# Editing a nanobody against a Spongiactinospora immunity protein

A loop tryptophan, flanked by a glycine and a serine, is the most distinctive residue of this site on immunity protein 35 of a polymorphic toxin system from Spongiactinospora. The site also takes in neighbouring strands, a proline-rich loop and the C-terminal tail. The binder is a nanobody of 112 residues.

Target sequence, possibly one domain of the protein: MSARHVEGTEATMITDAEIHLEKLATELELRGFAVRLRVKEGWSPSLSVTNPKAPVLAEHILVMADAEGQVAFYFPWPMRIAPVTELITAADSVERVLAETGRPPRAVPAAH

Starting nanobody: EVQLVESGGGLVQAGGSLRLSCVASGITISDNLLAWYRQPPGNERDWVATIVGDETFYADSVKGRFTVSRDNAKNTLYLQMNSLEPEDTATYYCWDFQNNIWGQGTLVTVSS

Structure prediction before any mutation:
């Protein structure tokens, strides 16, 4: 019995990223944010999120794998938000960043 | 091995322009997330800009003045800095997300 799954590794990652961003977009839209999912052939998908009550408060969200292979949501300054499997945690974090007050400072990646 | 080497820093008058380069080896930059950071004297390293694919993202403090781009033939990332202000004085670093590798930095000094 083979333990390997070999189908569509590259295509599966792109499709998986889009699916995760769609789920996050749905949750953020339910919370009242304006969202736009951007999908373009040959590019990583991204999610644009705007606070309609304060439109200058806007961010983009990416899906990236870290060096250990864990897939998570990221802001493009690349701050890790939450694993893609923790949708509510991710949405809570995005909501805090896009709040009219209390916006957290951006983190800096550690050097190796 | 992956290496990033910044250059193009120097002394420039306020209002001036400067173009930084980051030459990459060991990776093909067209598919990577790359970012520019800067560290003002005596301060923490701050995010400046990110490029992933053809998408670009900027910190609010540099938006409209700085442009990140790449030349795939030269495997080089650029940061065009216009309308420079004394507050832009910093050591500028390029950073590769996938490998968590920093360059050595290039010093930019903006005099009033």
């Amino acid at each position: 019995m083979s333990a390997r799954h070999v189908e569509g590794t590259e295509a599966t990652m792109i499709t998986d990223a889009e699916i995760h961003l769609e789920k996050l977009a749905t949750e953020l839209e339910l919370r009242g944010f304006a969202v736009r999912l951007r999908v373009k052939e040959g590019w990583s998908p991204s999610l644009s999120v705007t606070n309609p009550k304060a439109p200058v408060l806007a961010e983009h969200i990416l899906v990236m794998a870290d060096a250990e292979g864990q897939v998570a949501f990221y802001f493009p300054w690349p701050m890790r938000i939450a694993p893609v499997t923790e949708l509510i945690t991710a949405a809570d974090s995005v909501e805090r960043v896009l709040a009219e007050t209390g916006r957290p400072p951006r983190a800096v990646p550690a050097a190796h | 091995e992956v290496q990033l080497v910044e250059s193009g820093g120097g002394l420039v008058q306020a209002g001036g322009s400067l173009r930084l380069s980051c030459v990459a080896s060991g990776i093909t930059i067209s598919d990577n997330l790359l970012a520019w950071y800067r560290q003002p004297p005596g301060n923490e390293r701050d995010w400046v800009a990110t490029i992933v694919g053809d998408e670009t993202f900027y910190a609010d403090s540099v938006k409209g003045r700085f442009t990140v781009s790449r030349d795939n033939a030269k495997n080089t990332l650029y940061l065009q800095m216009n309308s420079l202000e004394p507050e832009d004085t910093a050591t500028y670093y390029c950073w590769d997300f996938q490998n968590n590798i920093w360059g050595q930095g290039t010093l930019v000094t903006v005099s009033s």

All structures and binding changes described here come from computation, and none has been measured. Residues are numbered sequentially along each chain, without an antibody numbering scheme.

At the start, the binder's CDR2 meets the target's Arg38, Trp43, His60 and Pro76, while CDR1 and CDR3 cover Met64, Tyr74 and Pro78. The binder's framework lies against the target's Trp77 and tail.

## Trial 1: D31N and G53D

The binder's Asp31, in CDR1, has no stable contact, and Gly53, in CDR2, only grazes the target's Trp43. Together the edits give a predicted gain, and both are carried forward.

Asn31 remains free of steady contact, but Asp53 hydrogen-bonds to the backbone and side chain of the target's Ser44. The binder's Glu55 also gains a hydrogen bond to the target's Ser46. A carboxylate suits these donors, making G53D the likelier contributor, although it is not tested alone.

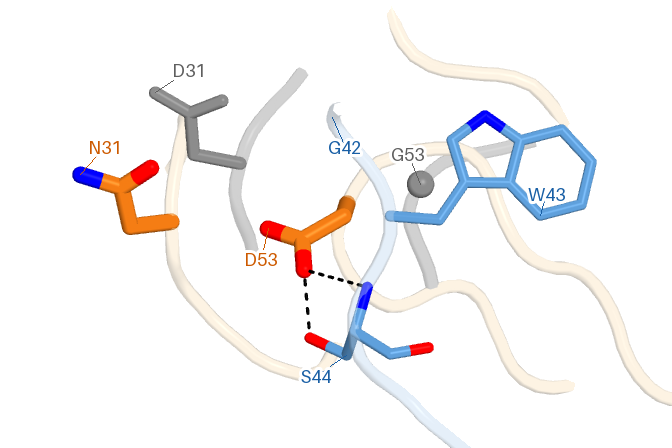
G53D and D31N with the target's Gly42, Trp43 and Ser44; in the close-ups, old side chains are gray, new ones orange and target residues blue. Only one of the repeated predictions is pictured each time, with dashes for its possible hydrogen bonds; the discussion ignores those that don't recur across predictions.

## Trial 2: F57H

Phe57, in the binder's CDR2, packs against the target's His60, Leu62 and Pro76. Histidine here is predicted to impair binding, so phenylalanine stays.

His57 still reaches His60 and Pro76 but loses Leu62. Its smaller, more polar ring probably covers this largely nonpolar patch less well.

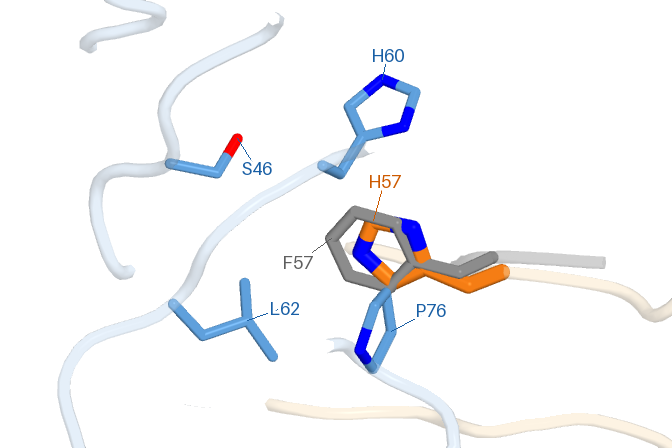
F57H with the target's Ser46, His60, Leu62 and Pro76.

## Trial 3: L33Q

The binder's Leu33, in CDR1, rests on the target's Met64 and Pro78. With glutamine, the modelled interface deteriorates sharply, and the edit is dropped.

The variant cannot be placed with confidence, so its contacts are unknown. An amide against these nonpolar side chains would plausibly give up water without finding hydrogen-bond partners.

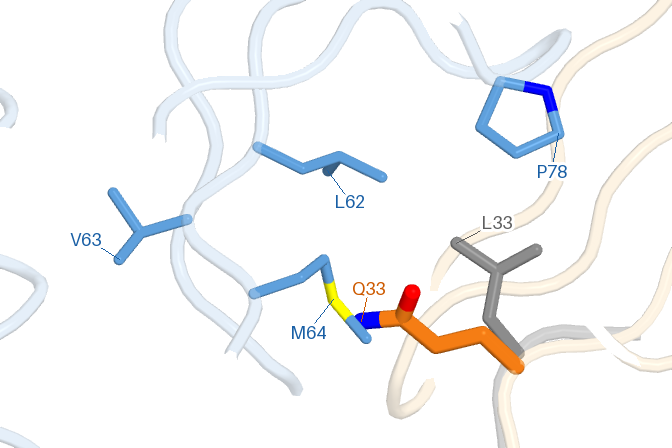
L33Q laid onto the earlier design's pose, with the target's Leu62, Val63, Met64 and Pro78.

## Trial 4: F97D

Phe97, in the binder's CDR3, lies against the target's Met64 and Tyr74. Aspartate brings a large predicted loss and is not kept.

No reliable binding geometry emerges. The likely cost is twofold: a broad hydrophobic ring disappears, and a charge arrives on a surface poorly suited to it.

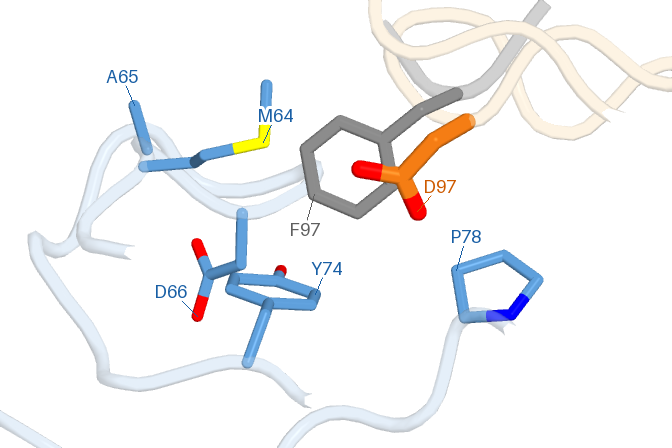
F97D with the target's Met64, Ala65, Asp66, Tyr74 and Pro78.

## Trial 5: F57V and Q98V

The binder's Phe57 covers the target's His60, Leu62 and Pro76, while Gln98, in CDR3, only brushes the target's Met64. The double variant is predicted to bind much more weakly and is set aside.

Its position on the target is uncertain. Valine may be too short to replace the ring at 57, but a contribution from Q98V cannot be excluded.

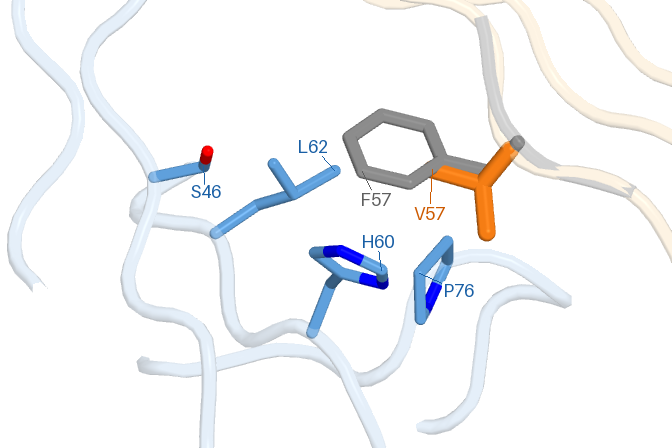
F57V laid onto the earlier design's pose, with the target's Ser46, His60, Leu62 and Pro76.

## Trial 6: V52I and D53N

In the binder's CDR2, Val52 scarcely reaches the target's Ser44 and Leu62, and Asp53 hydrogen-bonds to Ser44. The pair produces a predicted loss, leaving the best design so far unchanged.

There is no dependable structure to inspect. Neutral asparagine may accept hydrogen bonds less strongly than aspartate, or isoleucine may fit awkwardly; the trial cannot separate these effects.

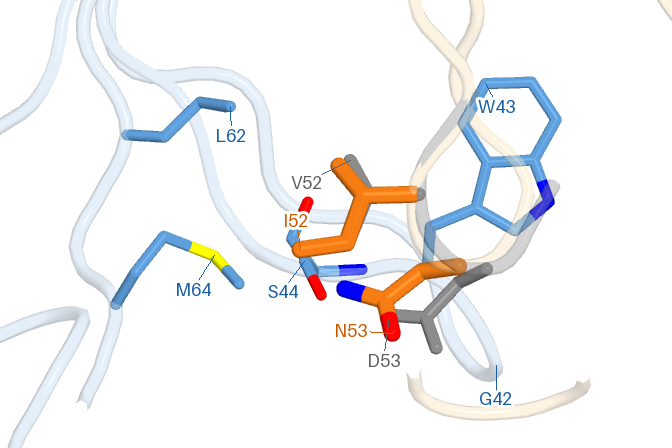
D53N and V52I laid onto the earlier design's pose, with the target's Gly42, Trp43, Ser44, Leu62 and Met64.

## Trial 7: N32H and W95Y

The binder's Asn32, in CDR1, makes no lasting contact, whereas Trp95, in CDR3, packs on the target's Pro78 and Pro109. The modelled interface improves greatly, and both edits join the best design so far.

His32 has no steady partner either, and Tyr95 keeps both prolines. The binder's framework Tyr37 now packs on the target's Trp77 and Val108, although the binder's Trp47 and Asn100 lose contacts with Pro76 and Ala110, respectively. The smaller ring at 95 may let the framework settle closer, but an indirect effect of His32 is also possible.

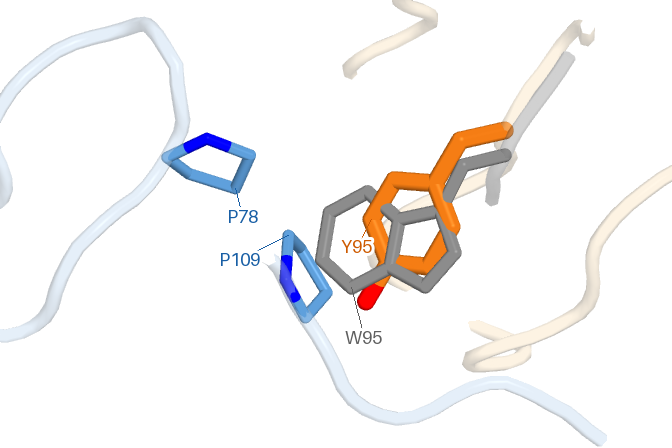
W95Y with the target's Pro78 and Pro109.

## Trial 8: L33W and Q98T

The binder's Leu33 sits on the target's Met64 and Pro78, and Gln98 barely reaches Met64. These edits are predicted to impair binding severely, and neither is retained.

Trp33 keeps leucine's partners, adds the target's Ala3, Leu62, Tyr74 and Pro76, and hydrogen-bonds to the Pro76 backbone. Thr98 skims the target's Ser2 and Ala3. Meanwhile, the binder's Tyr37, Asp54 and Tyr95 lose their packing on Trp77, Trp43 and Pro78, respectively. The bulky indole may gain its contacts by displacing others, although Q98T could share responsibility.

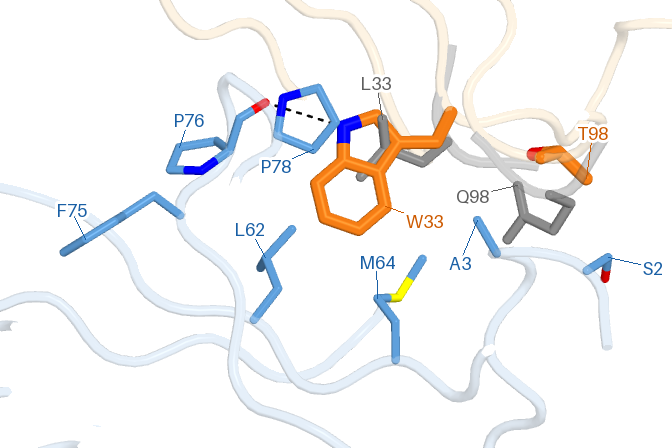
L33W and Q98T with the target's Ser2, Ala3, Leu62, Met64, Phe75, Pro76 and Pro78.

## Trial 9: D54I

Asp54, in the binder's CDR2, leans on the target's Trp43. Isoleucine leaves predicted binding essentially unchanged, and aspartate remains.

Ile54 packs on the same tryptophan. In this design, the contact apparently depends little on whether the side chain is charged or hydrophobic.

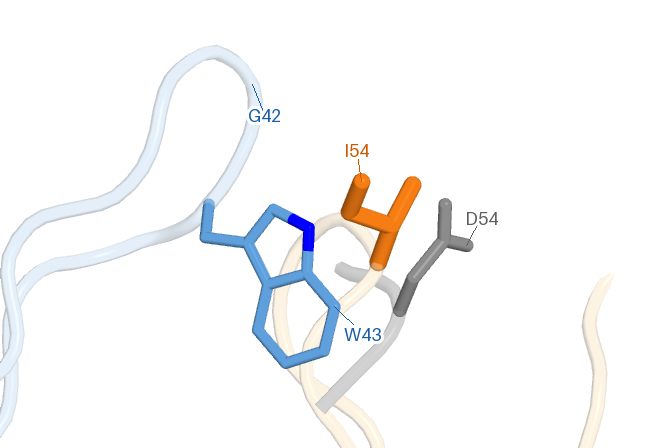
D54I with the target's Gly42 and Trp43.

## Trial 10: F57I

This edit replaces only the binder's Phe57, the ring over the target's His60, Leu62 and Pro76. The result is a large predicted loss, so the ring is retained.

No trustworthy pose is found. Alongside the histidine and valine variants, this suggests that hydrophobicity alone is insufficient and that the patch favors a flat, nonpolar ring.

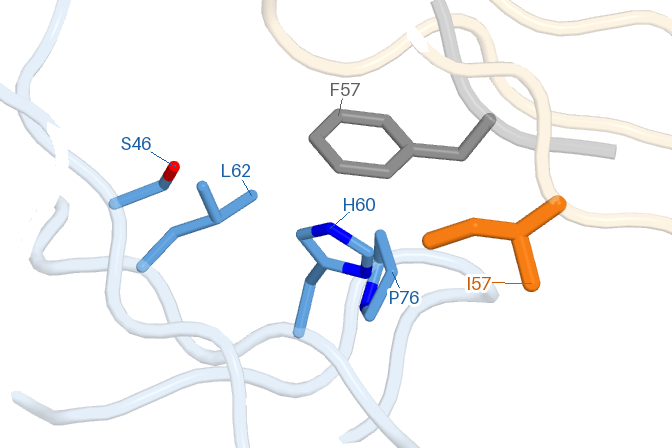
F57I with the target's Ser46, His60, Leu62 and Pro76.

## Trial 11: E55F and N100Y

The binder's Glu55, in CDR2, forms a salt bridge with the target's Arg38 and a hydrogen bond with Ser46. Asn100, in CDR3, lightly touches the target's Ala110 and His112. With both made aromatic, the modelled interface deteriorates badly, and the variant is discarded.

Its contacts cannot be assigned reliably. Phenylalanine can supply neither of glutamate's polar interactions, a plausible cause, though N100Y is not tested separately.

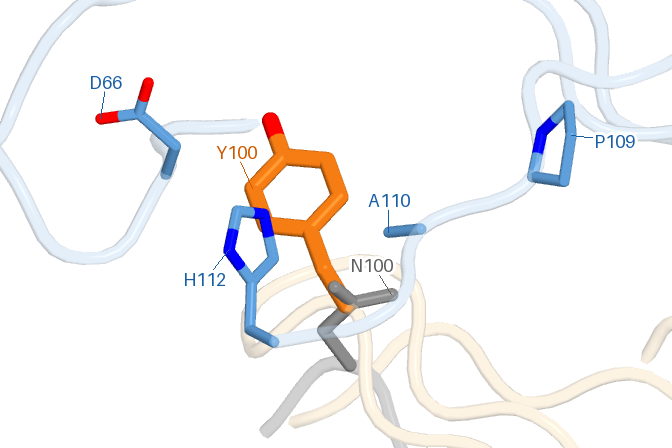
N100Y with the target's Asp66, Pro109, Ala110 and His112.

## Trial 12: L33Y

Tyrosine replaces the binder's Leu33, which contacts the target's Met64 and Pro78. The variant is predicted to bind far more weakly, and leucine stays.

The complex is too uncertain to show new contacts. Given the glutamine and tryptophan variants, the position seems to need a side chain that is both nonpolar and modest in size.

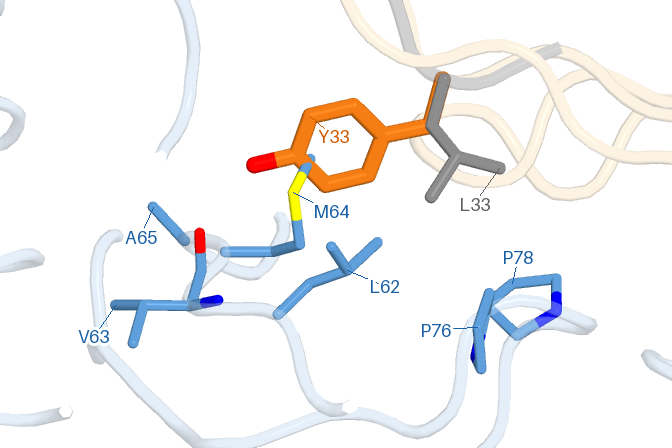
L33Y laid onto the earlier design's pose, with the target's Leu62, Val63, Met64, Ala65, Pro76 and Pro78.

## Trial 13: D53E

The binder's Asp53 packs on the target's Trp43 and hydrogen-bonds to the backbone and side chain of Ser44. Lengthening it to glutamate causes a large predicted loss, and the edit is rejected.

Glu53 preserves all these interactions, although the binder's Tyr37 loses its packing on the target's Trp77. The contacts do not readily explain so large an effect. The longer side chain may hold Ser44 only by straining or slightly shifting the binder.

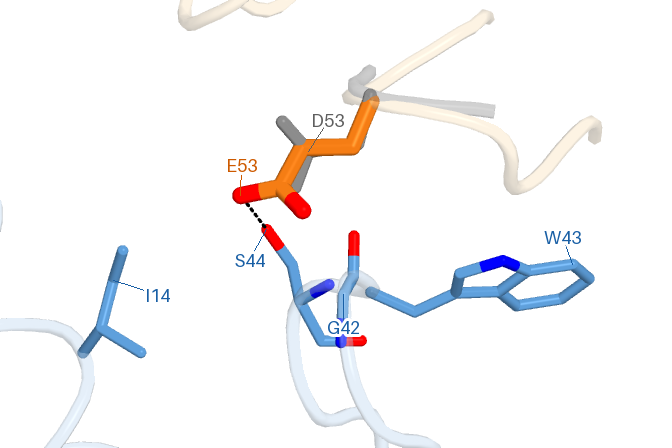
D53E with the target's Ile14, Gly42, Trp43 and Ser44.

## Trial 14: V52F

The binder's Val52 makes only glancing contact with the target's Ser44 and Leu62. Phenylalanine is predicted to improve binding greatly and is carried forward.

Phe52 packs on the target's Ser44, Leu62 and Met64, and the binder's Asp54 gains salt bridges with the target's Arg38 and Lys40. The ring probably fills space that valine leaves open and helps position CDR2. Isoleucine, tried alongside D53N, may lack the necessary reach.

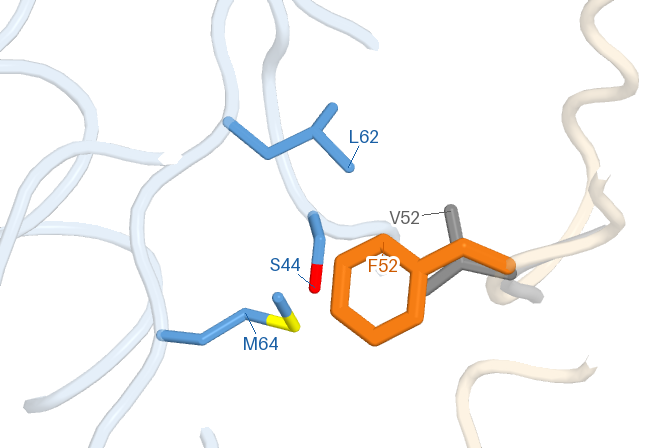
V52F with the target's Ser44, Leu62 and Met64.

## Trial 15: L33Y and Y95Q

The binder's Leu33 touches the target's Met64 and Pro78, while Tyr95 lies against Pro78 and Pro109. Changing both gives a large predicted loss, and the best design so far stands.

The binder shifts: Tyr33 retains only Met64, and Gln95 has no stable partner. Framework Tyr37 and Trp102 both lose the target's Pro109, and Trp102 also loses Ala111. Removing the ring at 95 probably loosens the hold on the tail, but L33Y alone is already costly in trial 12, so the share of Y95Q is unclear.

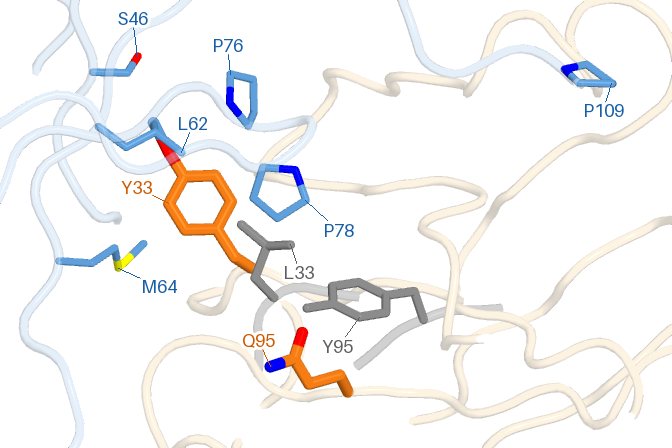
L33Y and Y95Q with the target's Ser46, Leu62, Met64, Pro76, Pro78 and Pro109.

## Trial 16: D53N and N100T

The binder's Asp53 packs on the target's Trp43 and hydrogen-bonds to Ser44, while Asn100 brushes the target's Ala110 and His112. The modelled interface deteriorates markedly, and neither edit is kept.

Asn53 still packs on Trp43 and bonds to the Ser44 backbone, but loses the hydrogen bond to the serine's side chain. Thr100 just reaches the target's Ala67. The binder's Phe52 and Phe57 lose Met64 and Leu62, respectively, and Tyr37 loses a hydrogen bond to the target's Trp77 backbone. A weaker anchor at 53 would fit both this result and trial 6, though neither isolates D53N.

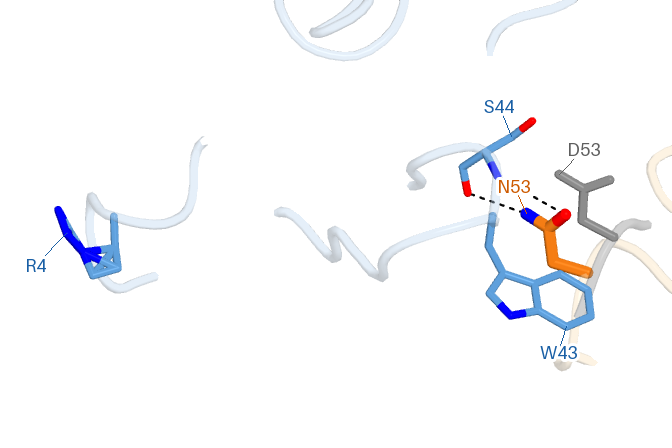
D53N with the target's Arg4, Trp43 and Ser44.

## The best design

The best design comes from trial 14 and carries D31N, N32H, V52F, G53D and W95Y. Its interface is modelled with confidence, and it is predicted to bind much more tightly than the starting nanobody.

Final sequence: EVQLVESGGGLVQAGGSLRLSCVASGITISNHLLAWYRQPPGNERDWVATIFDDETFYADSVKGRFTVSRDNAKNTLYLQMNSLEPEDTATYYCYDFQNNIWGQGTLVTVSS

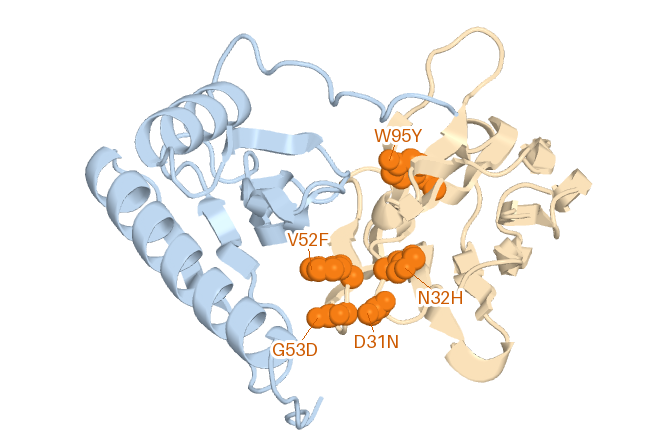
The whole final complex, with the target pale blue, the binder pale orange and side chains that differ from the start as orange spheres.

## What this target wants from a binder

The predictions favor closely fitted nonpolar side chains over the target's strands and prolines. On the binder, these are Phe52 against Leu62 and Met64, Phe57 against His60, Leu62 and Pro76, Phe97 against Met64, Tyr74 and Pro78, and the smaller Leu33 against Met64 and Pro78. An aromatic ring at 95 meets the target's Pro78 and Pro109, with tyrosine favored in the company of His32. The binder's unedited Tyr37, Arg45, Trp47 and Trp102 hold the target's Trp77 and tail.

Around the target's Trp43, the predictions favor acidic binder residues: a short aspartate at 53 for Ser44 and, less directly tested, Glu55 for Arg38 and Ser46. Asp54 appears replaceable before Phe52 is introduced, but is not retested once it forms salt bridges with Arg38 and Lys40.

The predictions argue against polar or bulky residues at binder position 33, histidine or branched aliphatic residues at 57, aspartate at 97, and lengthening or, less certainly, neutralizing Asp53. Extra contacts at one position appear useful only when the rest of the interface stays seated.